# An antibody Fv against a Complex 1 LYR domain-containing protein

The target is a Complex 1 LYR protein domain-containing protein from Pentapetalae.

Target sequence: MQKAIGAYREVLRLVRRLPKDSRPYYAKYARENFVNYREIDSNDPNALQELLQRTYNHSLWVLKKYSVDQSAADRLKNICSD

Starting Fv, numbered sequentially along each chain: VH: QVQLQQSGPELVRPGASVKMSCKASGYTFENTFAHWVKQRPGQALEWIGMIYPKKGSATLNQKFRGKATLNVDKSSNTAYMQLSSLTSEDSAVYYCARSNDPFAYWGQGTTLTVSS VL: DIQMTQSPASLSASVGETVTITCRASENVSVYVTWYQQKQGKSPQLLVYNGNILGEGVPSRFSGSGSGTQFSLKINSLQPEDFGGYFCQHYYRSPKTFGGGTKLEVK

All structures and binding outcomes here are computational predictions, and none has been measured.

## CDR-L1 and the VH loops

Step 1 introduces VL p.Ser30Ile, which is predicted to strengthen binding. Serine only grazes target Glu32, whereas isoleucine rests against both Glu32 and Tyr29. The larger nonpolar side chain probably helps by covering this helix surface. Elsewhere, VH Lys55 gains a salt bridge to target Asp82, and VL Tyr92 loses its hydrogen bond to target Glu39. This design becomes the current lead.

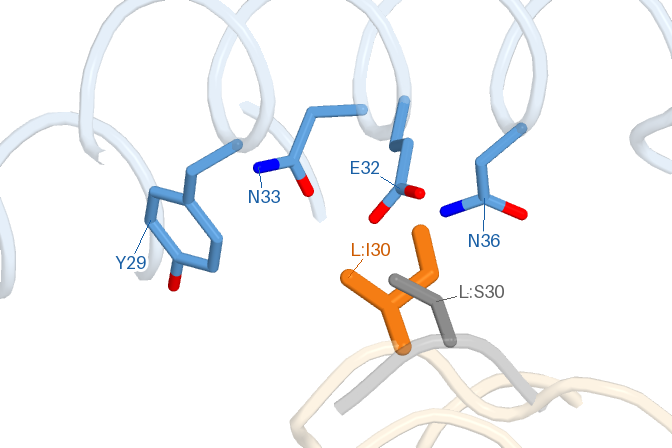
VL p.Ser30Ile beside target Tyr29, Glu32, Asn33 and Asn36, with the old side chain gray, the new one orange and target residues blue. Only one of the repeated predictions is pictured each time, with dashes for its possible hydrogen bonds; the description keeps to bonds found in a majority of the models.

Step 2 combines VH p.Tyr52Asn with VL p.Asn50His, and the predicted effect is negative. VH Tyr52 lies against target Gln49 and Asp82 and hydrogen-bonds to Gln53 and Asp82; the shorter asparagine offers only a hydrogen bond to Gln49. VL His50 makes closer contact with target His58 than asparagine does. Losing the aromatic ring is a plausible cost, although neither substitution is tested alone. Both are dropped.

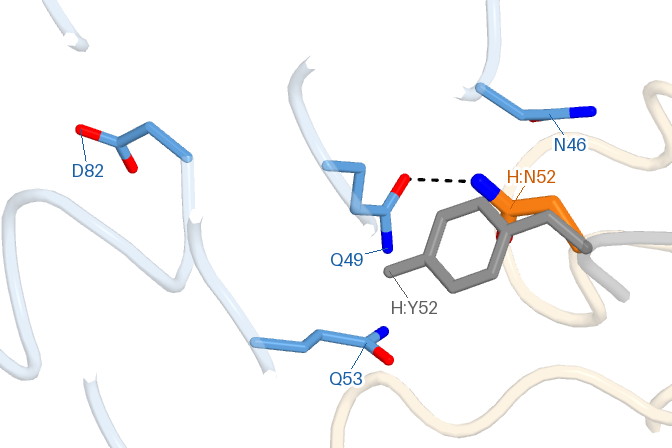
VH p.Tyr52Asn with target Asn46, Gln49, Gln53 and Asp82.

In step 3, VH p.Ser57Thr with VL p.Tyr91Asn is predicted to be neutral. Threonine retains a hydroxyl and reproduces serine's contact with target Pro45 and hydrogen bonding to Asn46. VL residue 91 bonds to target Arg54 through its backbone, which asparagine does equally well. The current lead stands.

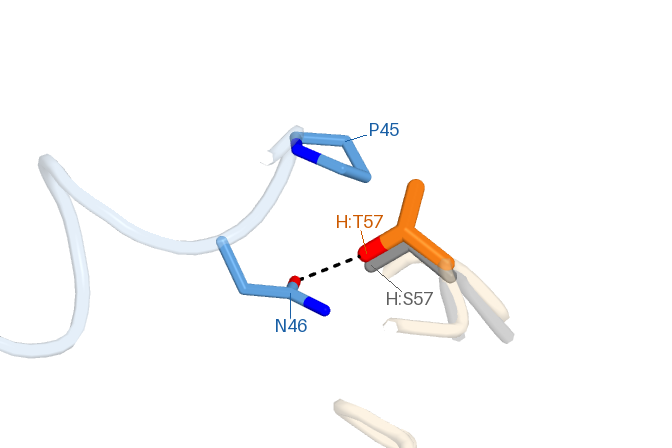
VH p.Ser57Thr with target Pro45 and Asn46.

Step 4, VH p.Phe29Ser, leaves predicted binding essentially unchanged. Neither side chain makes lasting contact with the target, which may explain why so large a chemical change passes unnoticed. It is not retained.

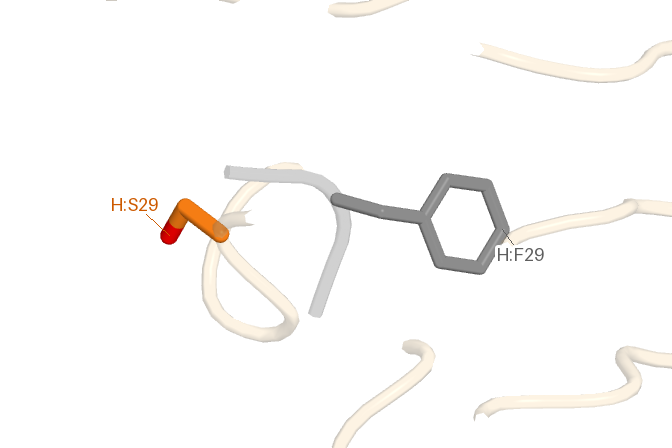
VH p.Phe29Ser, with no target residue near enough to show.

For VH p.Met50His in step 5, the predicted effect is negligible. Methionine leans on target Glu50, and histidine leans on Asn46 instead. One contact apparently compensates for the other, and methionine stays.

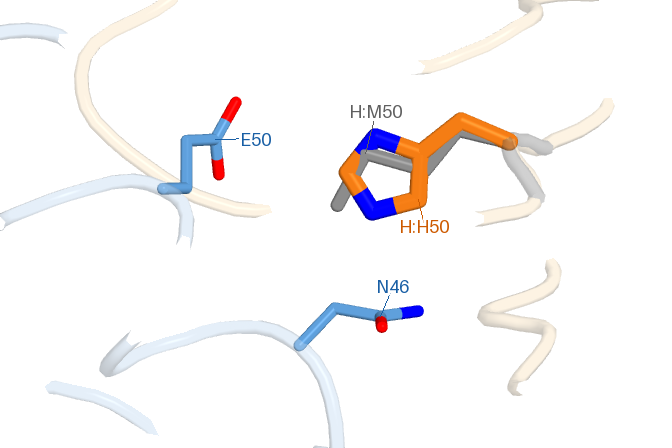
VH p.Met50His with target Asn46 and Glu50.

Step 6, VL p.Ile30Arg, is computed to be unfavorable. Arginine reaches target Glu39 to form a salt bridge but abandons isoleucine's packing against Tyr29 and Glu32. Together with the serine comparison, this suggests that covering the helix is worth more here than a charge pair, which water can compete with. Isoleucine is kept.

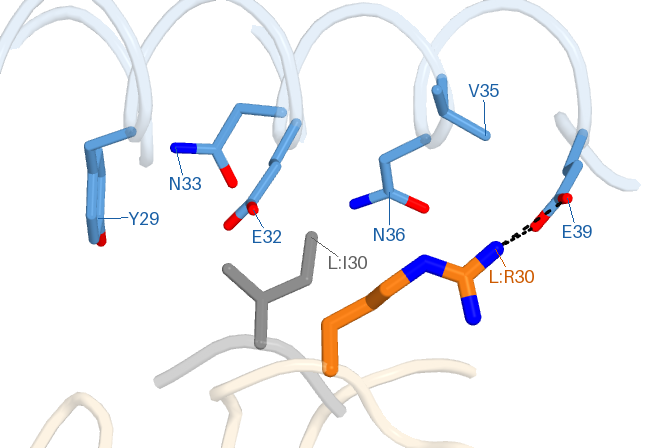
VL p.Ile30Arg with target Tyr29, Glu32, Asn33 and Glu39.

## CDR-H2 and the target loop at Asp44

Step 7 makes VH p.Thr59Asn and is predicted to be neutral. Both small polar side chains hydrogen-bond to target Asp44 and Asn46, while the packing moves from Asp44 to Pro45. Preserving those bonds seems sufficient, and the current lead keeps threonine.

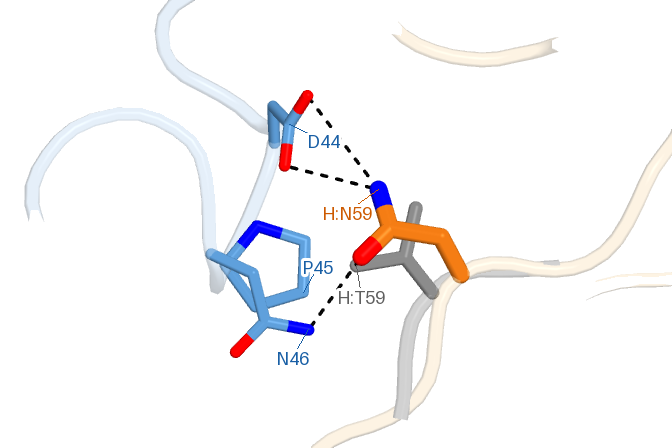
VH p.Thr59Asn with target Asp44, Pro45 and Asn46.

Step 8 pairs VH p.Asn31His with VH p.Thr59Arg and is predicted to weaken binding sharply. VH His31 keeps the backbone hydrogen bond to target Gln53 and adds a bond to Asp82. VH Arg59 forms a salt bridge with target Asp44 but gives up threonine's hydrogen bonds, and nearby VH Ser57 loses its backbone bond to target Asn46. Arginine may be too long for this polar network, though the pairing leaves the cause uncertain. Neither substitution is kept.

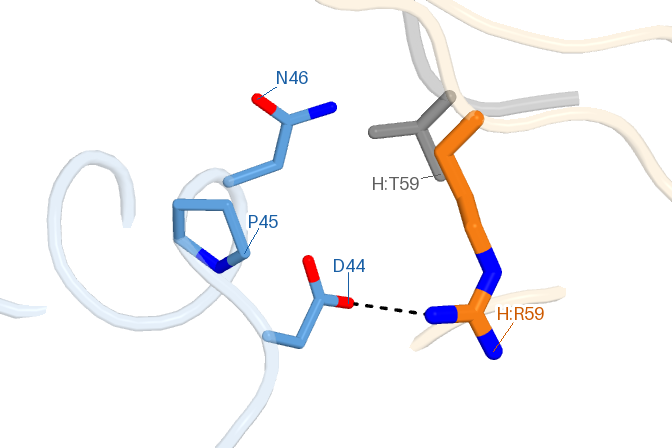
VH p.Thr59Arg with target Asp44, Pro45 and Asn46.

In step 9, VH p.Thr59Lys with VL p.Lys96His is predicted to be strongly deleterious. VH Lys59 touches target Asp44 and Asn46, again replacing threonine's hydrogen bonds with a salt bridge to Asp44. VL His96 reduces a salt bridge with target Glu50 to a hydrogen bond. Either change could be costly, and both are discarded.

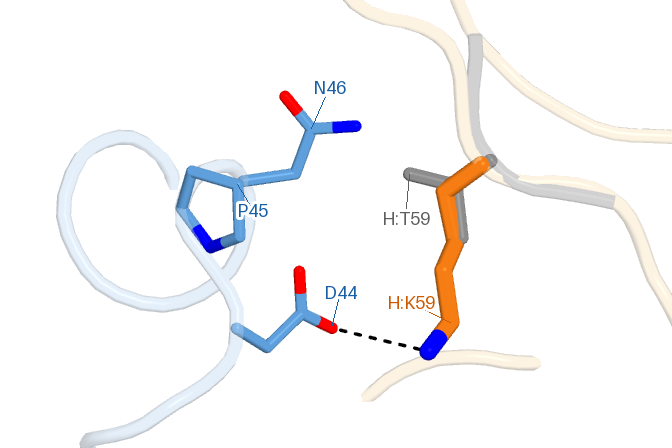
VH p.Thr59Lys with target Asp44, Pro45 and Asn46.

## The helix bearing Arg54 and Trp61

Step 10 brings VH p.Asn31Ile together with VL p.Tyr32Arg, and is predicted to diminish binding. VH Ile31 preserves the backbone bond to target Gln53 and adds contact with Tyr56. VL Tyr32 hydrogen-bonds to target Asn33 and lies against Asn33 and Arg54; arginine loses all this and puts a positive charge near Arg54. The Fv shifts on the target, and although VH Asp101 now pairs with Arg54, VL Tyr91 loses its backbone bond there. Repulsion may contribute, and the pair is set aside.

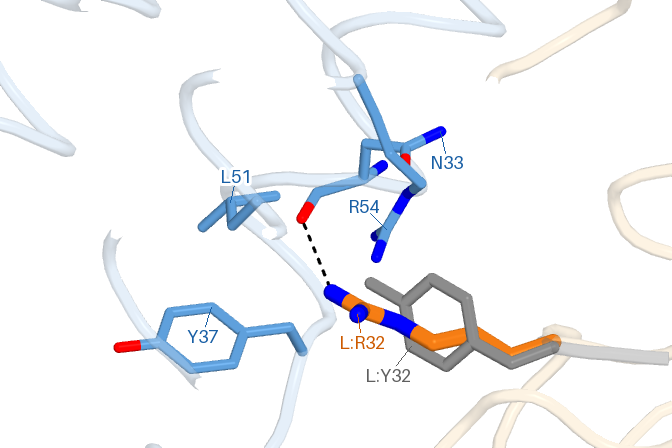
VL p.Tyr32Arg with target Asn33, Tyr37, Leu51 and Arg54, the previous binder superimposed on the new pose.

Step 11, VL p.Tyr92His, has no appreciable predicted effect. Histidine is another polar ring and, like tyrosine, touches and hydrogen-bonds to target Asn36 while its backbone bonds to Arg54. The current lead is unchanged.

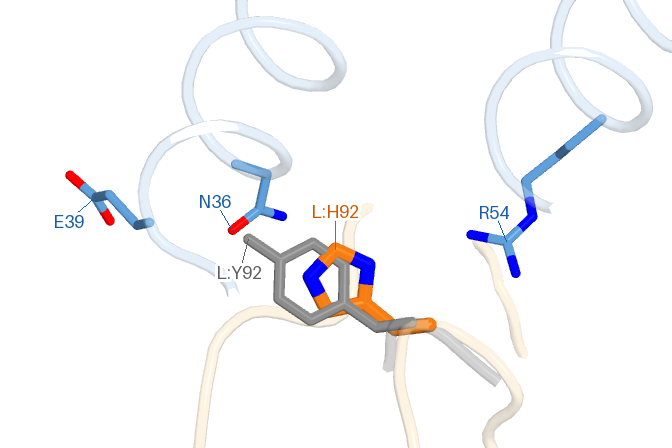
VL p.Tyr92His with target Asn36, Glu39 and Arg54.

VL p.Ile53Thr, in step 12, is computed to be neutral. Both branched side chains sit against target Trp61, so threonine's methyl group may supply enough nonpolar surface. The substitution is not carried forward.

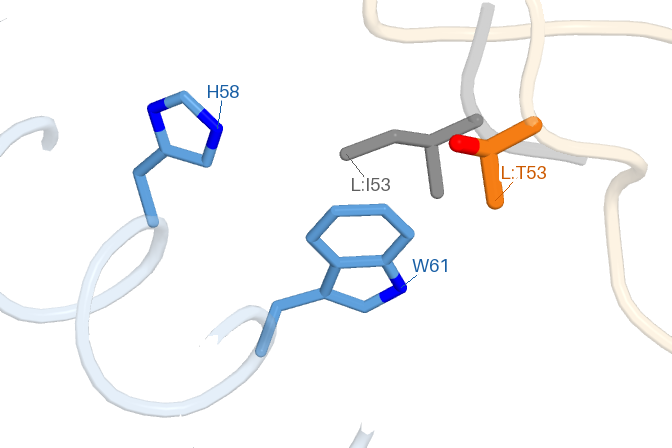
VL p.Ile53Thr with target His58 and Trp61.

Step 13 combines VH p.Asp101Gly with VL p.Tyr92Val and is predicted to boost binding. VH Asp101 hydrogen-bonds to target Asn57, whereas glycine merely brushes Arg54. VL Val92 gives up tyrosine's contacts with target Asn36 but keeps the backbone bond to Arg54. Elsewhere, VH Tyr52 gains a hydrogen bond to target Gln49, VL Ile30 reaches Asn33, and some packing on Asp82 disappears.

These contacts do not explain the gain, since the same additions appear in neutral steps. Glycine might relax CDR-H3 or spare the cost of burying a charge, but neither substitution can be credited alone. Both enter the current lead.

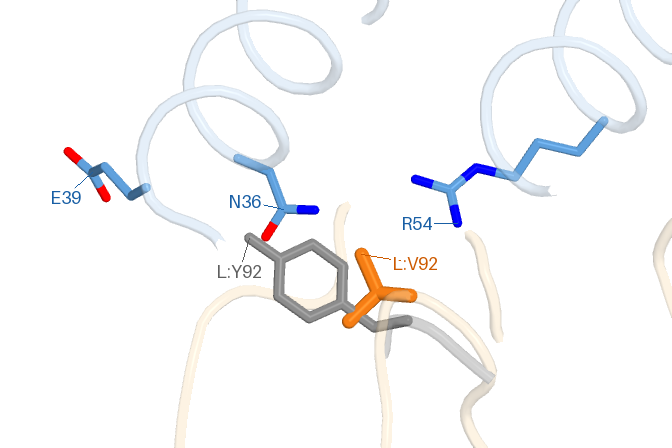
VL p.Tyr92Val with target Asn36, Glu39 and Arg54.

## Where CDR-H2 meets the VL loops

In step 14, VH p.Ala58Val is predicted to be neutral. Alanine and valine both only skim target Pro45 and Asn46, so the extra bulk finds no new partner. Alanine stays.

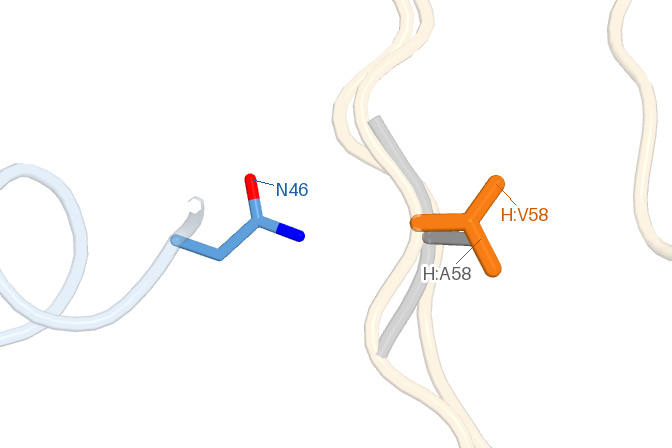
VH p.Ala58Val near target Asn46.

Step 15 joins VH p.Thr59Asp to VL p.Arg93Tyr, with a negative predicted effect. VH Asp59 loses threonine's hydrogen bonds and brings a like charge close to target Asp44. VL Tyr93 still hydrogen-bonds to target Asn36 but packs there instead of on Ile40. The backbone bonds from VL Tyr91 and Val92 to target Arg54 also disappear. Damage at either site could account for the result, and neither substitution is adopted.

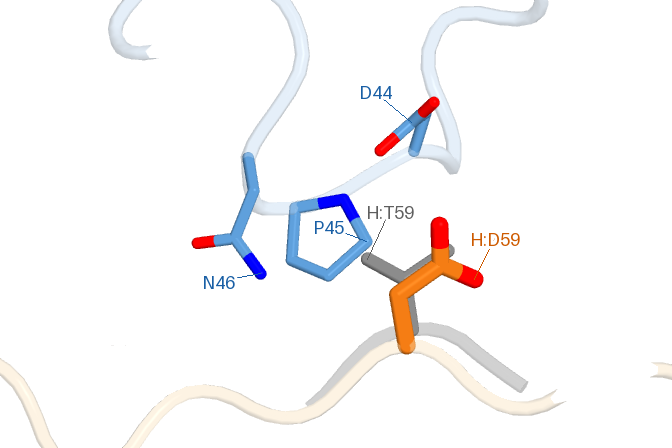
VH p.Thr59Asp with target Asp44, Pro45 and Asn46.

Step 16, VL p.Tyr32Met with VL p.Ser94Ile, is computed to be unfavorable. Methionine lies against target Tyr29, Asn33 and Arg54 but cannot reproduce tyrosine's hydrogen bond to Asn33. Isoleucine forfeits serine's bond to target Asp44 and makes only glancing contact with Asp44 and Ala47. Each substitution removes a hydroxyl from a polar partner, a likely cost, and both are dropped.

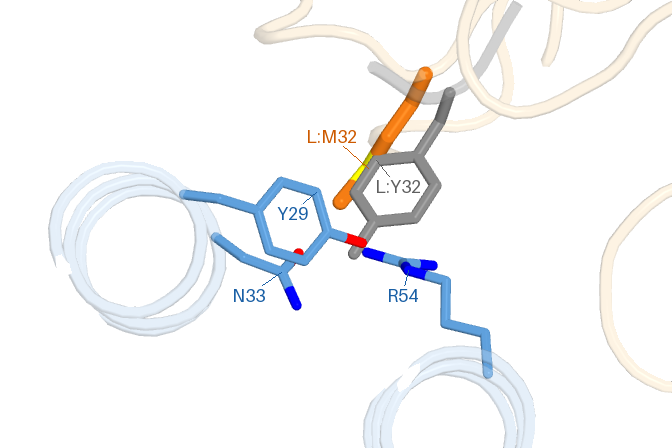
VL p.Tyr32Met with target Tyr29, Asn33 and Arg54.

## The complete interface

The best design is the lead from step 13, carrying VL p.Ser30Ile, VL p.Tyr92Val and VH p.Asp101Gly. Its interface is modelled with confidence, and it is predicted to bind much more strongly than the starting Fv.

Final sequence: VH: QVQLQQSGPELVRPGASVKMSCKASGYTFENTFAHWVKQRPGQALEWIGMIYPKKGSATLNQKFRGKATLNVDKSSNTAYMQLSSLTSEDSAVYYCARSNGPFAYWGQGTTLTVSS VL: DIQMTQSPASLSASVGETVTITCRASENVIVYVTWYQQKQGKSPQLLVYNGNILGEGVPSRFSGSGSGTQFSLKINSLQPEDFGGYFCQHYVRSPKTFGGGTKLEVK

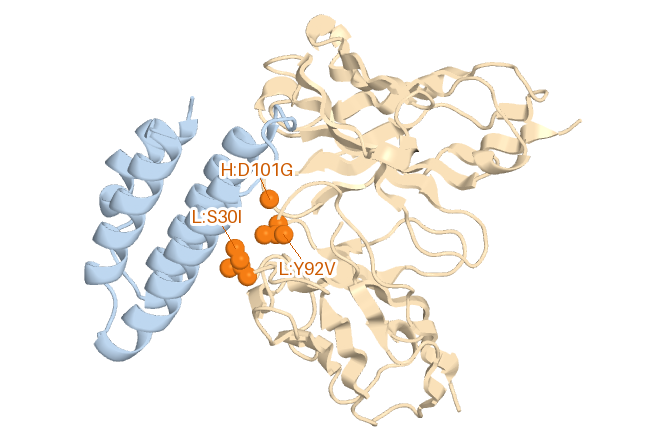
The final complex, with the target pale blue, the binder pale orange and side chains that differ from the start as orange spheres.

The predictions favor nonpolar packing by VL residue 30 against target Tyr29, Glu32 and Asn33, where isoleucine outperforms serine and arginine. At VL residue 32 they appear to favor tyrosine, which both covers target Arg54 and hydrogen-bonds to Asn33. Arg54 also engages the backbone of VL residues 91 and 92, where side chains can vary. Valine at VL 92 and glycine at VH 101 are favored as a pair.

At target Asp44, Pro45 and Asn46, the models favor small, uncharged hydrogen-bonding residues: threonine or asparagine at VH 59, serine or threonine at VH 57, and probably serine at VL 94. VH Tyr52 against target Gln49 and the salt bridge from VL Lys96 to target Glu50 look worth preserving, though both are tested only in pairs. VH Phe33 and Asn100 also contact the target's Gln53 helix but remain untested, while target Trp61 accepts isoleucine or threonine at VL 53.

The predictions argue against like charges beside target Asp44 or Arg54, and against trading close packing or hydrogen bonds for a long-reaching salt bridge. Every design with a charged residue at VH 59 fares worse, although each also carries another substitution.